# Side-chain edits in a minibinder against a GNAT family N-acetyltransferase

A helical surface that mixes small nonpolar residues with glutamates poses a problem of mixed chemistry. Alanine and valine offer only shallow relief to pack against, while the neighbouring carboxylates are costly to shield from water unless they receive polar partners. The site examined here, on a GNAT family N-acetyltransferase, presented such a surface to the β-strands of a 65-residue minibinder.

Target sequence: MSDEPTDEPTDEPTDGKPRVRHARPADLPRVAELAAEHAVYEKAPPLAPGLAARLDALLFGTPAPRLRCLVAELPDGEIVGYATCAPEISTWDGAEYLHMDCLFLRDGHRGLGLGPLLTDAVTAEARSLGLTEVQWQTPVWNEGAIRFYDRLGAGAAEKRRYTLRVPPQGS

Starting binder sequence: MRVRVENLTHVIIEYEGRRFRVRIDAEPGFEVFVYPYRDSRGRPYLYVIVRDARGRYKPIRVPLQ

A model of the two together, with the target as the first chain:
Amino acid sequence: MSDEPTDEPTDEPTDGKPRVRHARPADLPRVAELAAEHAVYEKAPPLAPGLAARLDALLFGTPAPRLRCLVAELPDGEIVGYATCAPEISTWDGAEYLHMDCLFLRDGHRGLGLGPLLTDAVTAEARSLGLTEVQWQTPVWNEGAIRFYDRLGAGAAEKRRYTLRVPPQGS
Amino acid sequence: MRVRVENLTHVIIEYEGRRFRVRIDAEPGFEVFVYPYRDSRGRPYLYVIVRDARGRYKPIRVPLQ
Repeated sequence: MSDEPTDEPTDEPTDGKPRVRHARPADLPRVAELAAEHAVYEKAPPLAPGLAARLDALLFGTPAPRLRCLVAELPDGEIVGYATCAPEISTWDGAEYLHMDCLFLRDGHRGLGLGPLLTDAVTAEARSLGLTEVQWQTPVWNEGAIRFYDRLGAGAAEKRRYTLRVPPQGS
Repeated sequence: MRVRVENLTHVIIEYEGRRFRVRIDAEPGFEVFVYPYRDSRGRPYLYVIVRDARGRYKPIRVPLQ
């Protein structure tokens, strides 16, 4: 019988149950695949090259990473979903909250209870940071995700998301 | 990188001086997305995603070795 694992991840298949855990460096090529699928699903522009290496730098190339990455792993070890989050500041609250930037499950795995497992893990991440709020966005056309989020008891408000390019200085 | 649609069955991907003829078996109105990735052992491959007009997609891994 092995020692009880506390915060250490494992590579071994689970005992027949899916799980959510923190991503490891070896997972990042797979996370990049899922991110590409996520972007295609949301009709976003193609992702820039080298995502796995850039995520490696953000997650593991610093002693105090802001980005957190969770993966949904099936019993056979297949990773079929991921979530990313990072602390952000609300000026009006004078406080931090956890921003969930990504939450994605592969097509065909969205009805298997993995969504709640991922959101529970994000909530646990917020709790571990002493944060009491998680915020995110979803496209208004994604009726399935909106129904899922509404069932979590999340409140929603409409806003327009703006993007303004800032040219590099001296280019 | 250049991606050229040959027909509903194949696309031609030109990447780093090489050409890859990739079987996609698509329906009219499809789109193709190509990501030059590396696996956990550092081996290069192309992650090709074919998206149909209804927004459904399927990925294809194409080894470069």

All structures and outcomes below came from computational prediction, not from measurement. Each trial applied an edit to the best design so far, termed the parent, and was judged against it.

## Strands facing the target helix

Trial 1 introduced I49A, and the binder's predicted hold on the target became much looser. In the parent, I49 on strand 5 lay against target A36, E37 and V40. The alanine variant could not be placed on the target with confidence. A methyl group probably fell short of the helix surface that the branched isoleucine had covered.

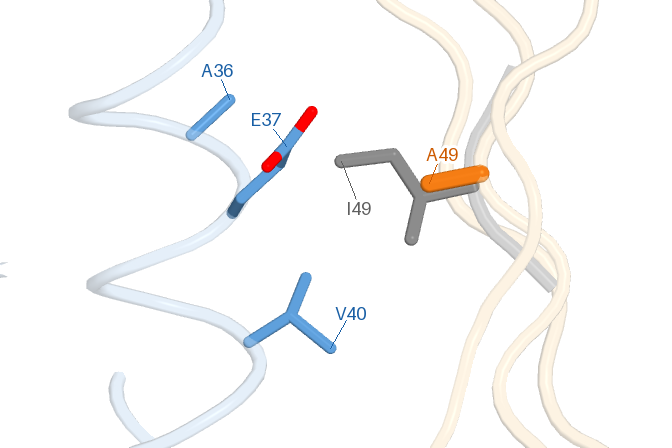
Binder edit I49A beside target A36, E37 and V40, with the old side chain in gray, the new one in orange and target residues in blue. Here and below, any dashes link polar atoms that lie close in one sampled model; the description keeps to bonds found in a majority of the models.

In trial 2, Y37R was predicted to impair binding severely. Binder Y37, on strand 4, had rested on target A32 and E33 and formed a hydrogen bond to the A32 backbone. No reliable binding mode emerged with arginine. Although target E33 offered an opposite charge nearby, a long, flexible cation apparently suited this spot poorly.

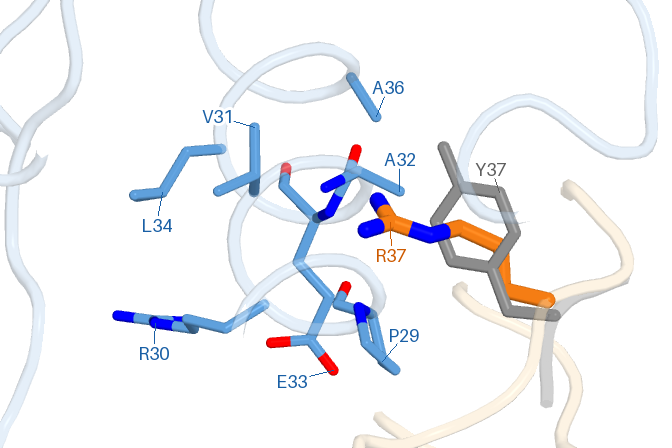
The Y37R variant laid onto the parent's pose, with target residues including P29, R30, A32, E33 and A36.

Relative to the parent, I49F in trial 3 made the modelled interaction far weaker. The isoleucine's contacts with target A36, E37 and V40 gave way to an uncertain placement of the whole binder. Phenylalanine is also nonpolar, but its rigid ring may have been too bulky here. Together with I49A, this suggested that the position depended on size and shape as well as hydrophobicity.

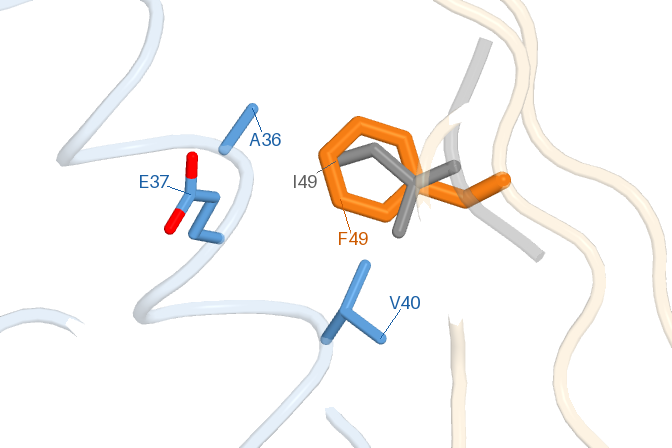
Binder edit I49F with target A36, E37 and V40.

## Strand 6 and the acidic side chains

In trial 4, R61Q made the binder inferior to the parent in predicted binding. Binder R61 had formed a salt bridge with target E33 while lying close to the positive charge of target R30. Neutral glutamine removed both the attraction and the possible repulsion, and the resulting complex was not well defined. The salt bridge was presumably worth more than the proximity to R30 cost.

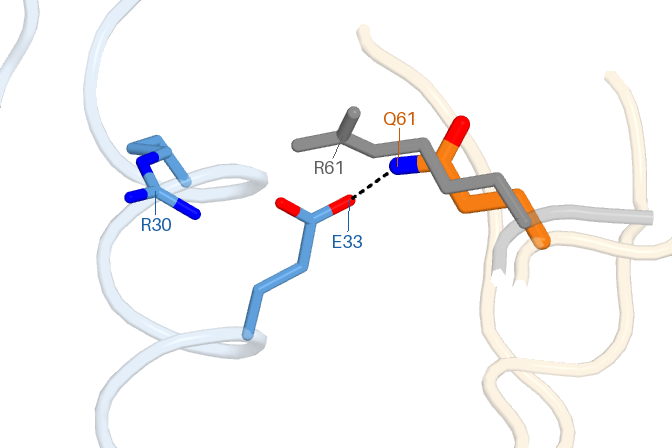
Binder edit R61Q with target R30 and E33.

Following Y57E in trial 5, the binder was expected to bind much more weakly. Binder Y57 had hydrogen-bonded to target E37 and made contact with E37, F104 and D107. The glutamate variant yielded no trustworthy geometry. A likely explanation was that it gave up a broad packing surface and brought a negative charge toward the target's E37 and D107 carboxylates.

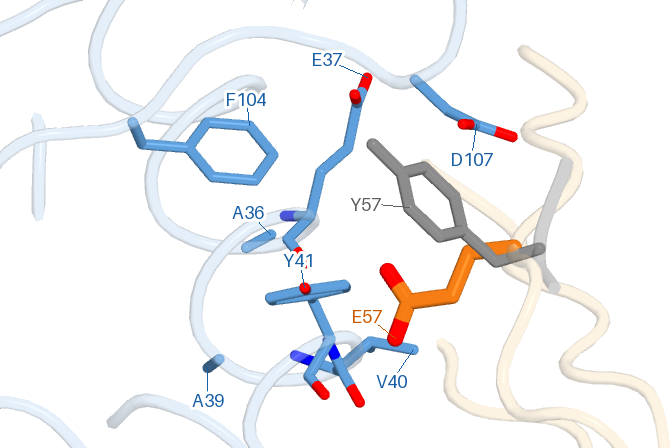
The Y57E variant laid onto the parent's pose, with target residues including E37, V40, Y41, F104 and D107.

## Along strand 4

Trial 6 introduced Y37L, and the computed hold on the target loosened. Leucine could not reproduce the tyrosine's hydrogen bond to the backbone of target A32, and it offered a smaller surface to A32 and E33. Its actual contacts could not be read, because the placement was uncertain. In this parent, which was still the starting design, leucine seemed unable to make up for what was removed.

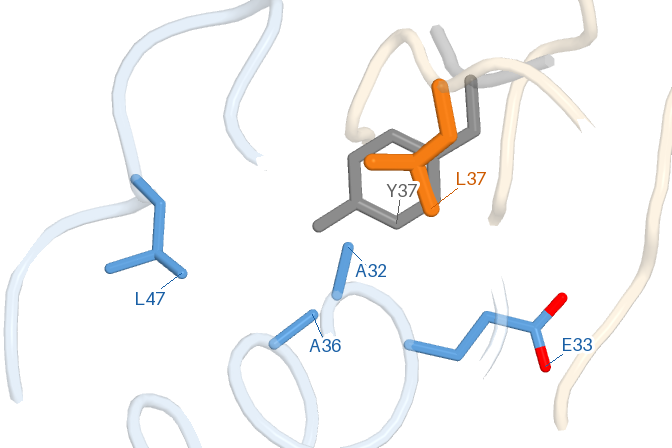
Binder edit Y37L with target A32, E33, A36 and L47.

In trial 7, D39V was predicted to impair binding. Binder D39 had only grazed target P29, yet the valine variant had no dependable docking arrangement. So marginal a contact did not explain the loss.

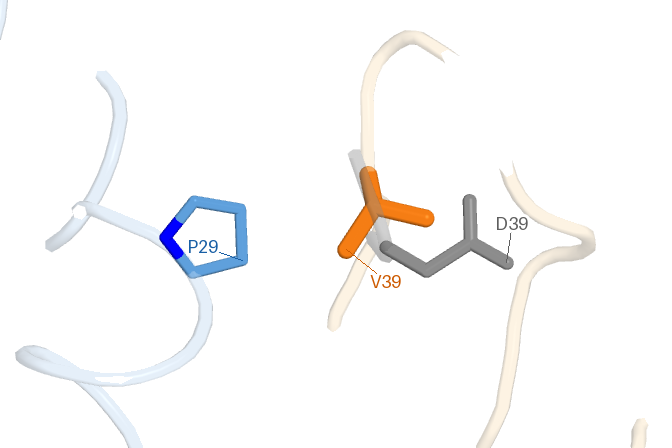
Binder edit D39V with target P29.

Relative to the parent, F33W in trial 8 made the modelled interaction neither appreciably stronger nor weaker. Binder F33 had leaned on target V40, and tryptophan kept that contact while extending to target P46. The position appeared to have room for a larger aromatic ring, although the added surface brought no clear benefit. The starting design remained the parent.

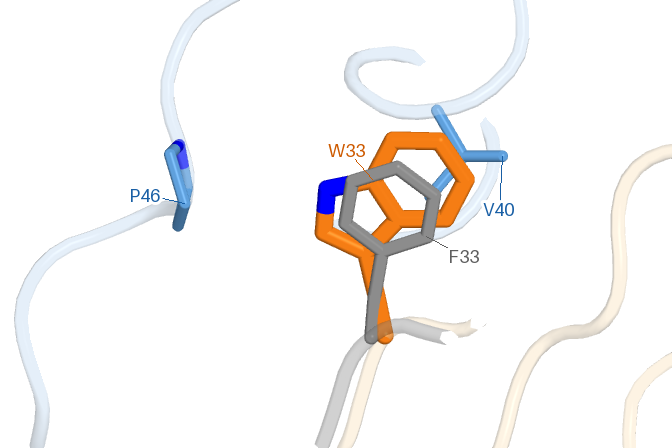
Binder edit F33W with target V40 and P46.

## Around target V40 and D107

In trial 9, Y57M made the binder superior to the parent in predicted binding. Methionine gave up the tyrosine's hydrogen bond to target E37 and its contacts with F104 and D107, lying instead against E37, V40 and Y41. Elsewhere, binder Y35 gained contact with target V40, and binder R51 no longer packed against target K43. The flexible thioether side chain may have followed the nonpolar part of the helix better than the ring had. Y57M was carried forward.

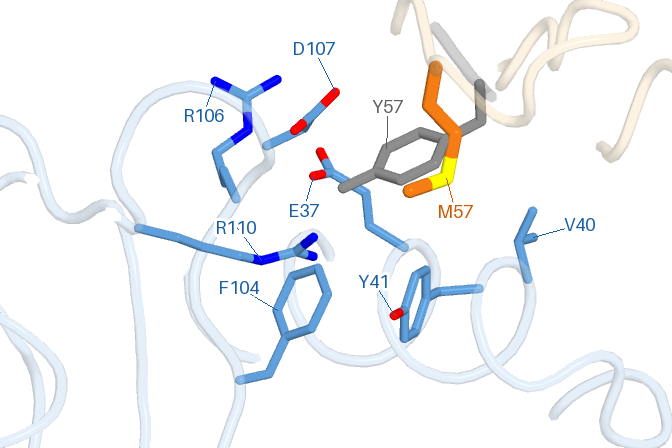
Binder edit Y57M with target residues including E37, V40, Y41, F104 and D107.

Following R56H in trial 10, the binder was expected to bind about as strongly as before. At this strand 6 position, arginine and histidine alike only brushed target D107. The arginine's positive charge therefore seemed to contribute little, despite the nearby aspartate. The edit was not retained.

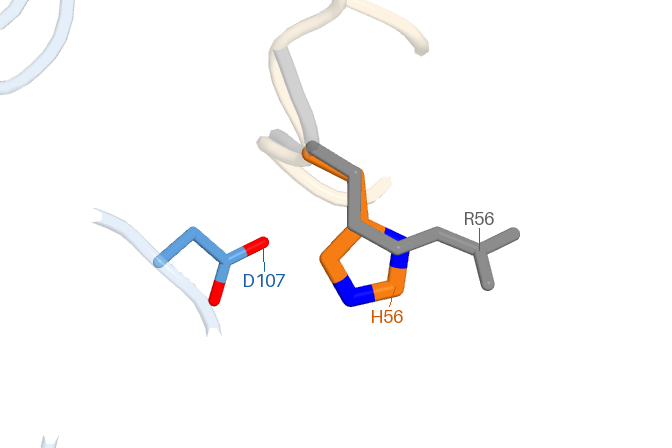
Binder edit R56H with target D107.

Trial 11 introduced R51L, and the predicted hold on the target tightened. Binder R51, on strand 5, had touched target V40 and donated a hydrogen bond to its backbone. Leucine kept only the packing, and binder Y35 lost its own contact with V40. A compact aliphatic group was plausibly a better neighbour for valine, and it also removed a positive charge that had lain near target K43 in the starting design. The parent now carried R51L/Y57M.

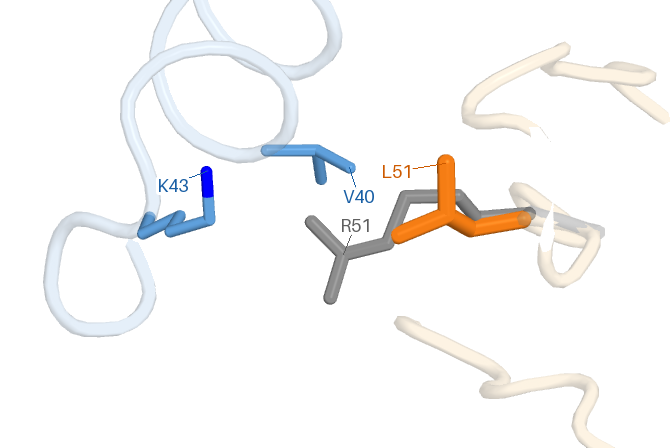
Binder edit R51L with target V40 and K43.

## Strand 4 beside the helix and adjoining loop

In trial 12, Y37E was predicted to make essentially no difference to binding. The parent's tyrosine had contacted target A32, E33 and A36, with a hydrogen bond to the A32 backbone. The new glutamate instead touched target A32 and G50 and hydrogen-bonded to the backbone of target L51 and A52. Binder P36 gained contact with target P49 and a backbone hydrogen bond with target G50, while binder Y35 returned to target V40. The new interactions apparently offset those lost without surpassing them, and the parent was kept.

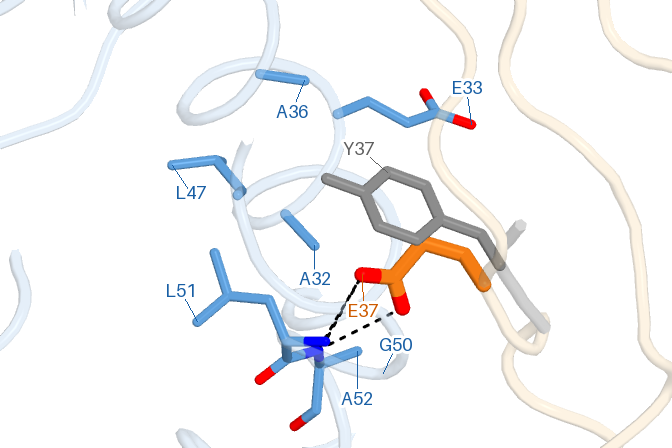
Binder edit Y37E with target residues including A32, E33, G50, L51 and A52.

Relative to the parent, F33Q in trial 13 made the modelled interaction far weaker. Glutamine still reached target V40, but the binder shifted on the target, and binder Y37 lost contact with target A36. Since tryptophan had been tolerated here, the position seemed to need a broad nonpolar face against the valine, which a polar amide could not supply.

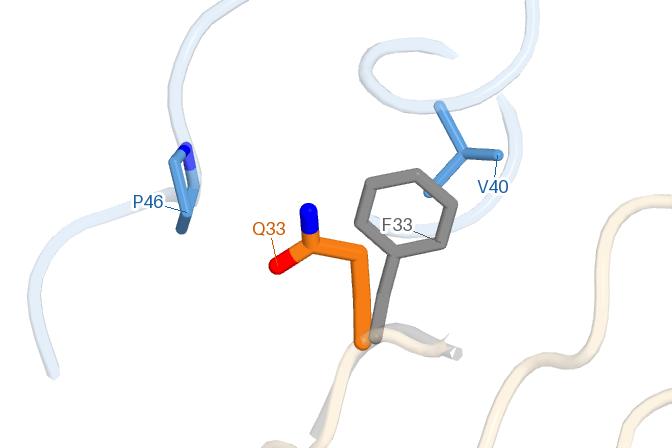
Binder edit F33Q with target V40 and P46.

In trial 14, Y37L made the binder superior to the R51L/Y57M parent in predicted binding. Leucine stayed against target A32 and E33 but lacked the tyrosine's backbone hydrogen bond and its contact with A36. Binder Y35 regained contact with target V40. The same edit had been unfavorable in trial 6, so its effect depended on the rest of the binder. The edits at binder positions 51 and 57 may have secured the interface enough for leucine packing to pay off, although neither was isolated as the cause. The parent became Y37L/R51L/Y57M.

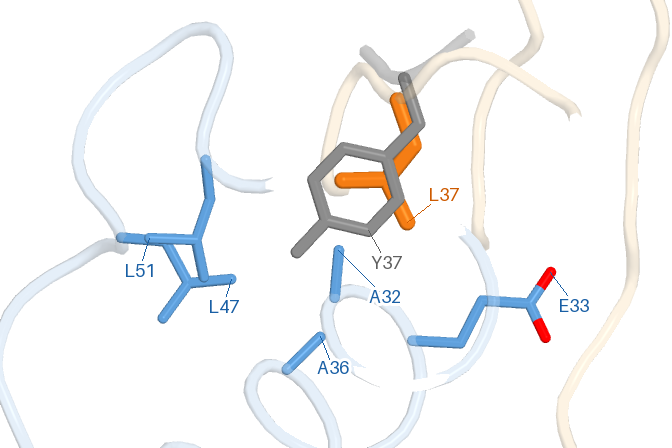
Binder edit Y37L with target A32, E33, A36, L47 and L51.

## Around target E37

Following Y47R in trial 15, the binder was expected to bind much more weakly. Binder Y47, on strand 5, had lain across target E33 and E37 and hydrogen-bonded to E37. Arginine could in principle have paired with either glutamate, but no convincing complex was obtained. Opposite charge alone seemed a poor substitute for a flat ring bearing a well-placed hydroxyl.

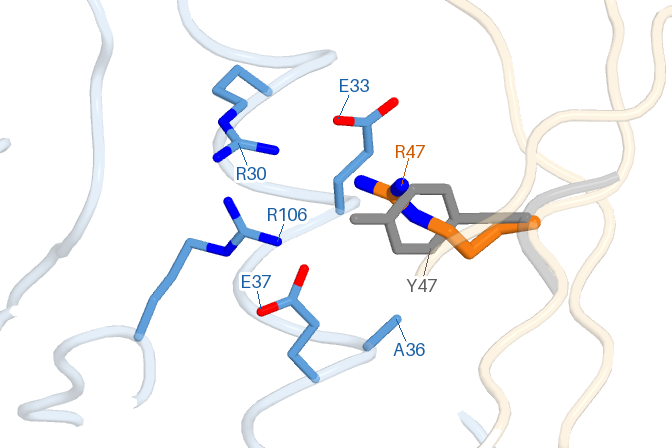
The Y47R variant laid onto the parent's pose, with target R30, E33, A36, E37 and R106.

Trial 16 introduced Y47P, and the computed hold on the target became much looser. Proline removed the ring and hydroxyl that had engaged target E33 and E37, and the binder's position was left unresolved. Because proline lacks a backbone amide hydrogen and restricts backbone rotation, it may also have disrupted the strand itself.

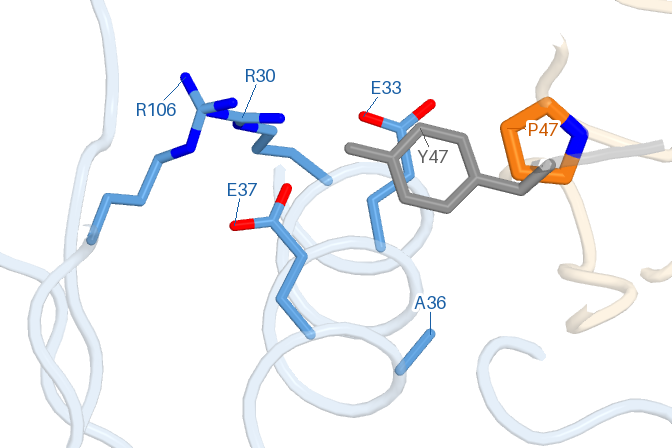
The Y47P variant laid onto the parent's pose, with target R30, E33, A36, E37 and R106.

In trial 17, M57N was predicted to impair binding severely. Asparagine kept contact with target E37 and formed a hydrogen bond to it, but lost the methionine's reach to V40 and Y41. New contacts of binder Y35 with target P46 and binder P59 with target R106 did not compensate. Across the residues tried at position 57, an extended nonpolar surface appeared to matter more than a hydrogen bond to the glutamate. The parent was unchanged.

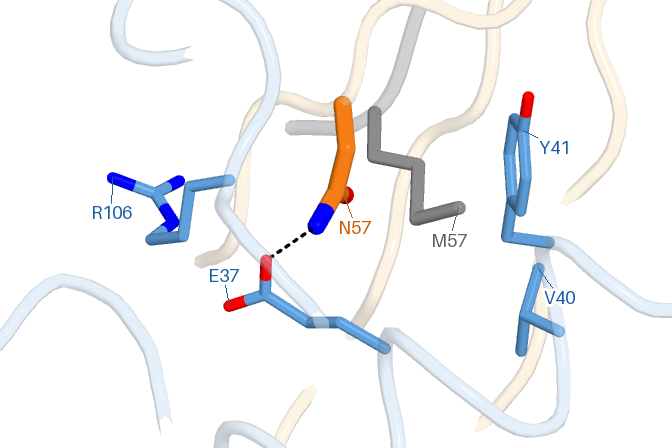
Binder edit M57N with target E37, V40, Y41 and R106.

## The interface as a whole

The best design overall was Y37L/R51L/Y57M, from trial 14. Its predicted binding was far better than that of the starting design, and its interface was modelled with confidence.

Final binder sequence: MRVRVENLTHVIIEYEGRRFRVRIDAEPGFEVFVYPLRDSRGRPYLYVIVLDARGRMKPIRVPLQ

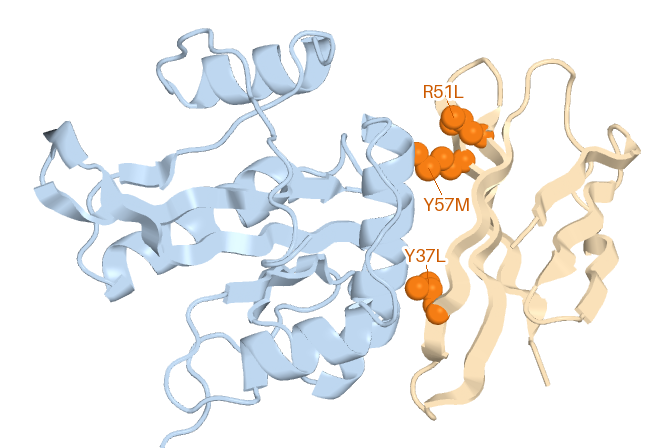
The whole final complex, with the target in pale blue, the binder in pale orange and the side chains changed by Y37L/R51L/Y57M as orange spheres.

The predictions favored a binder that surrounded target V40 and its neighbours with largely nonpolar side chains. This meant an aromatic ring at binder position 33, isoleucine at 49, leucine at 51 and methionine at 57. Binder Y35, which was never varied, covered target A36, V40 and L47. At binder position 37, leucine was preferred against target A32 and E33, but only in the design that already carried R51L/Y57M.

For the target's glutamates, the predictions favored keeping specific polar partners: binder Y47 hydrogen-bonded to E37, and binder R61 paired with E33. Binder Y45, also unvaried, formed a hydrogen bond to E33 as well. Binder D39 was better left in place than changed to valine, for reasons the contacts did not reveal, whereas position 56 accepted histidine. The changes the predictions most strongly disfavored in the binder were alanine or phenylalanine at 49, a polar amide at 33, an acidic or short polar residue at 57, proline at 47, and arginine at 37 or 47, even with target carboxylates close by.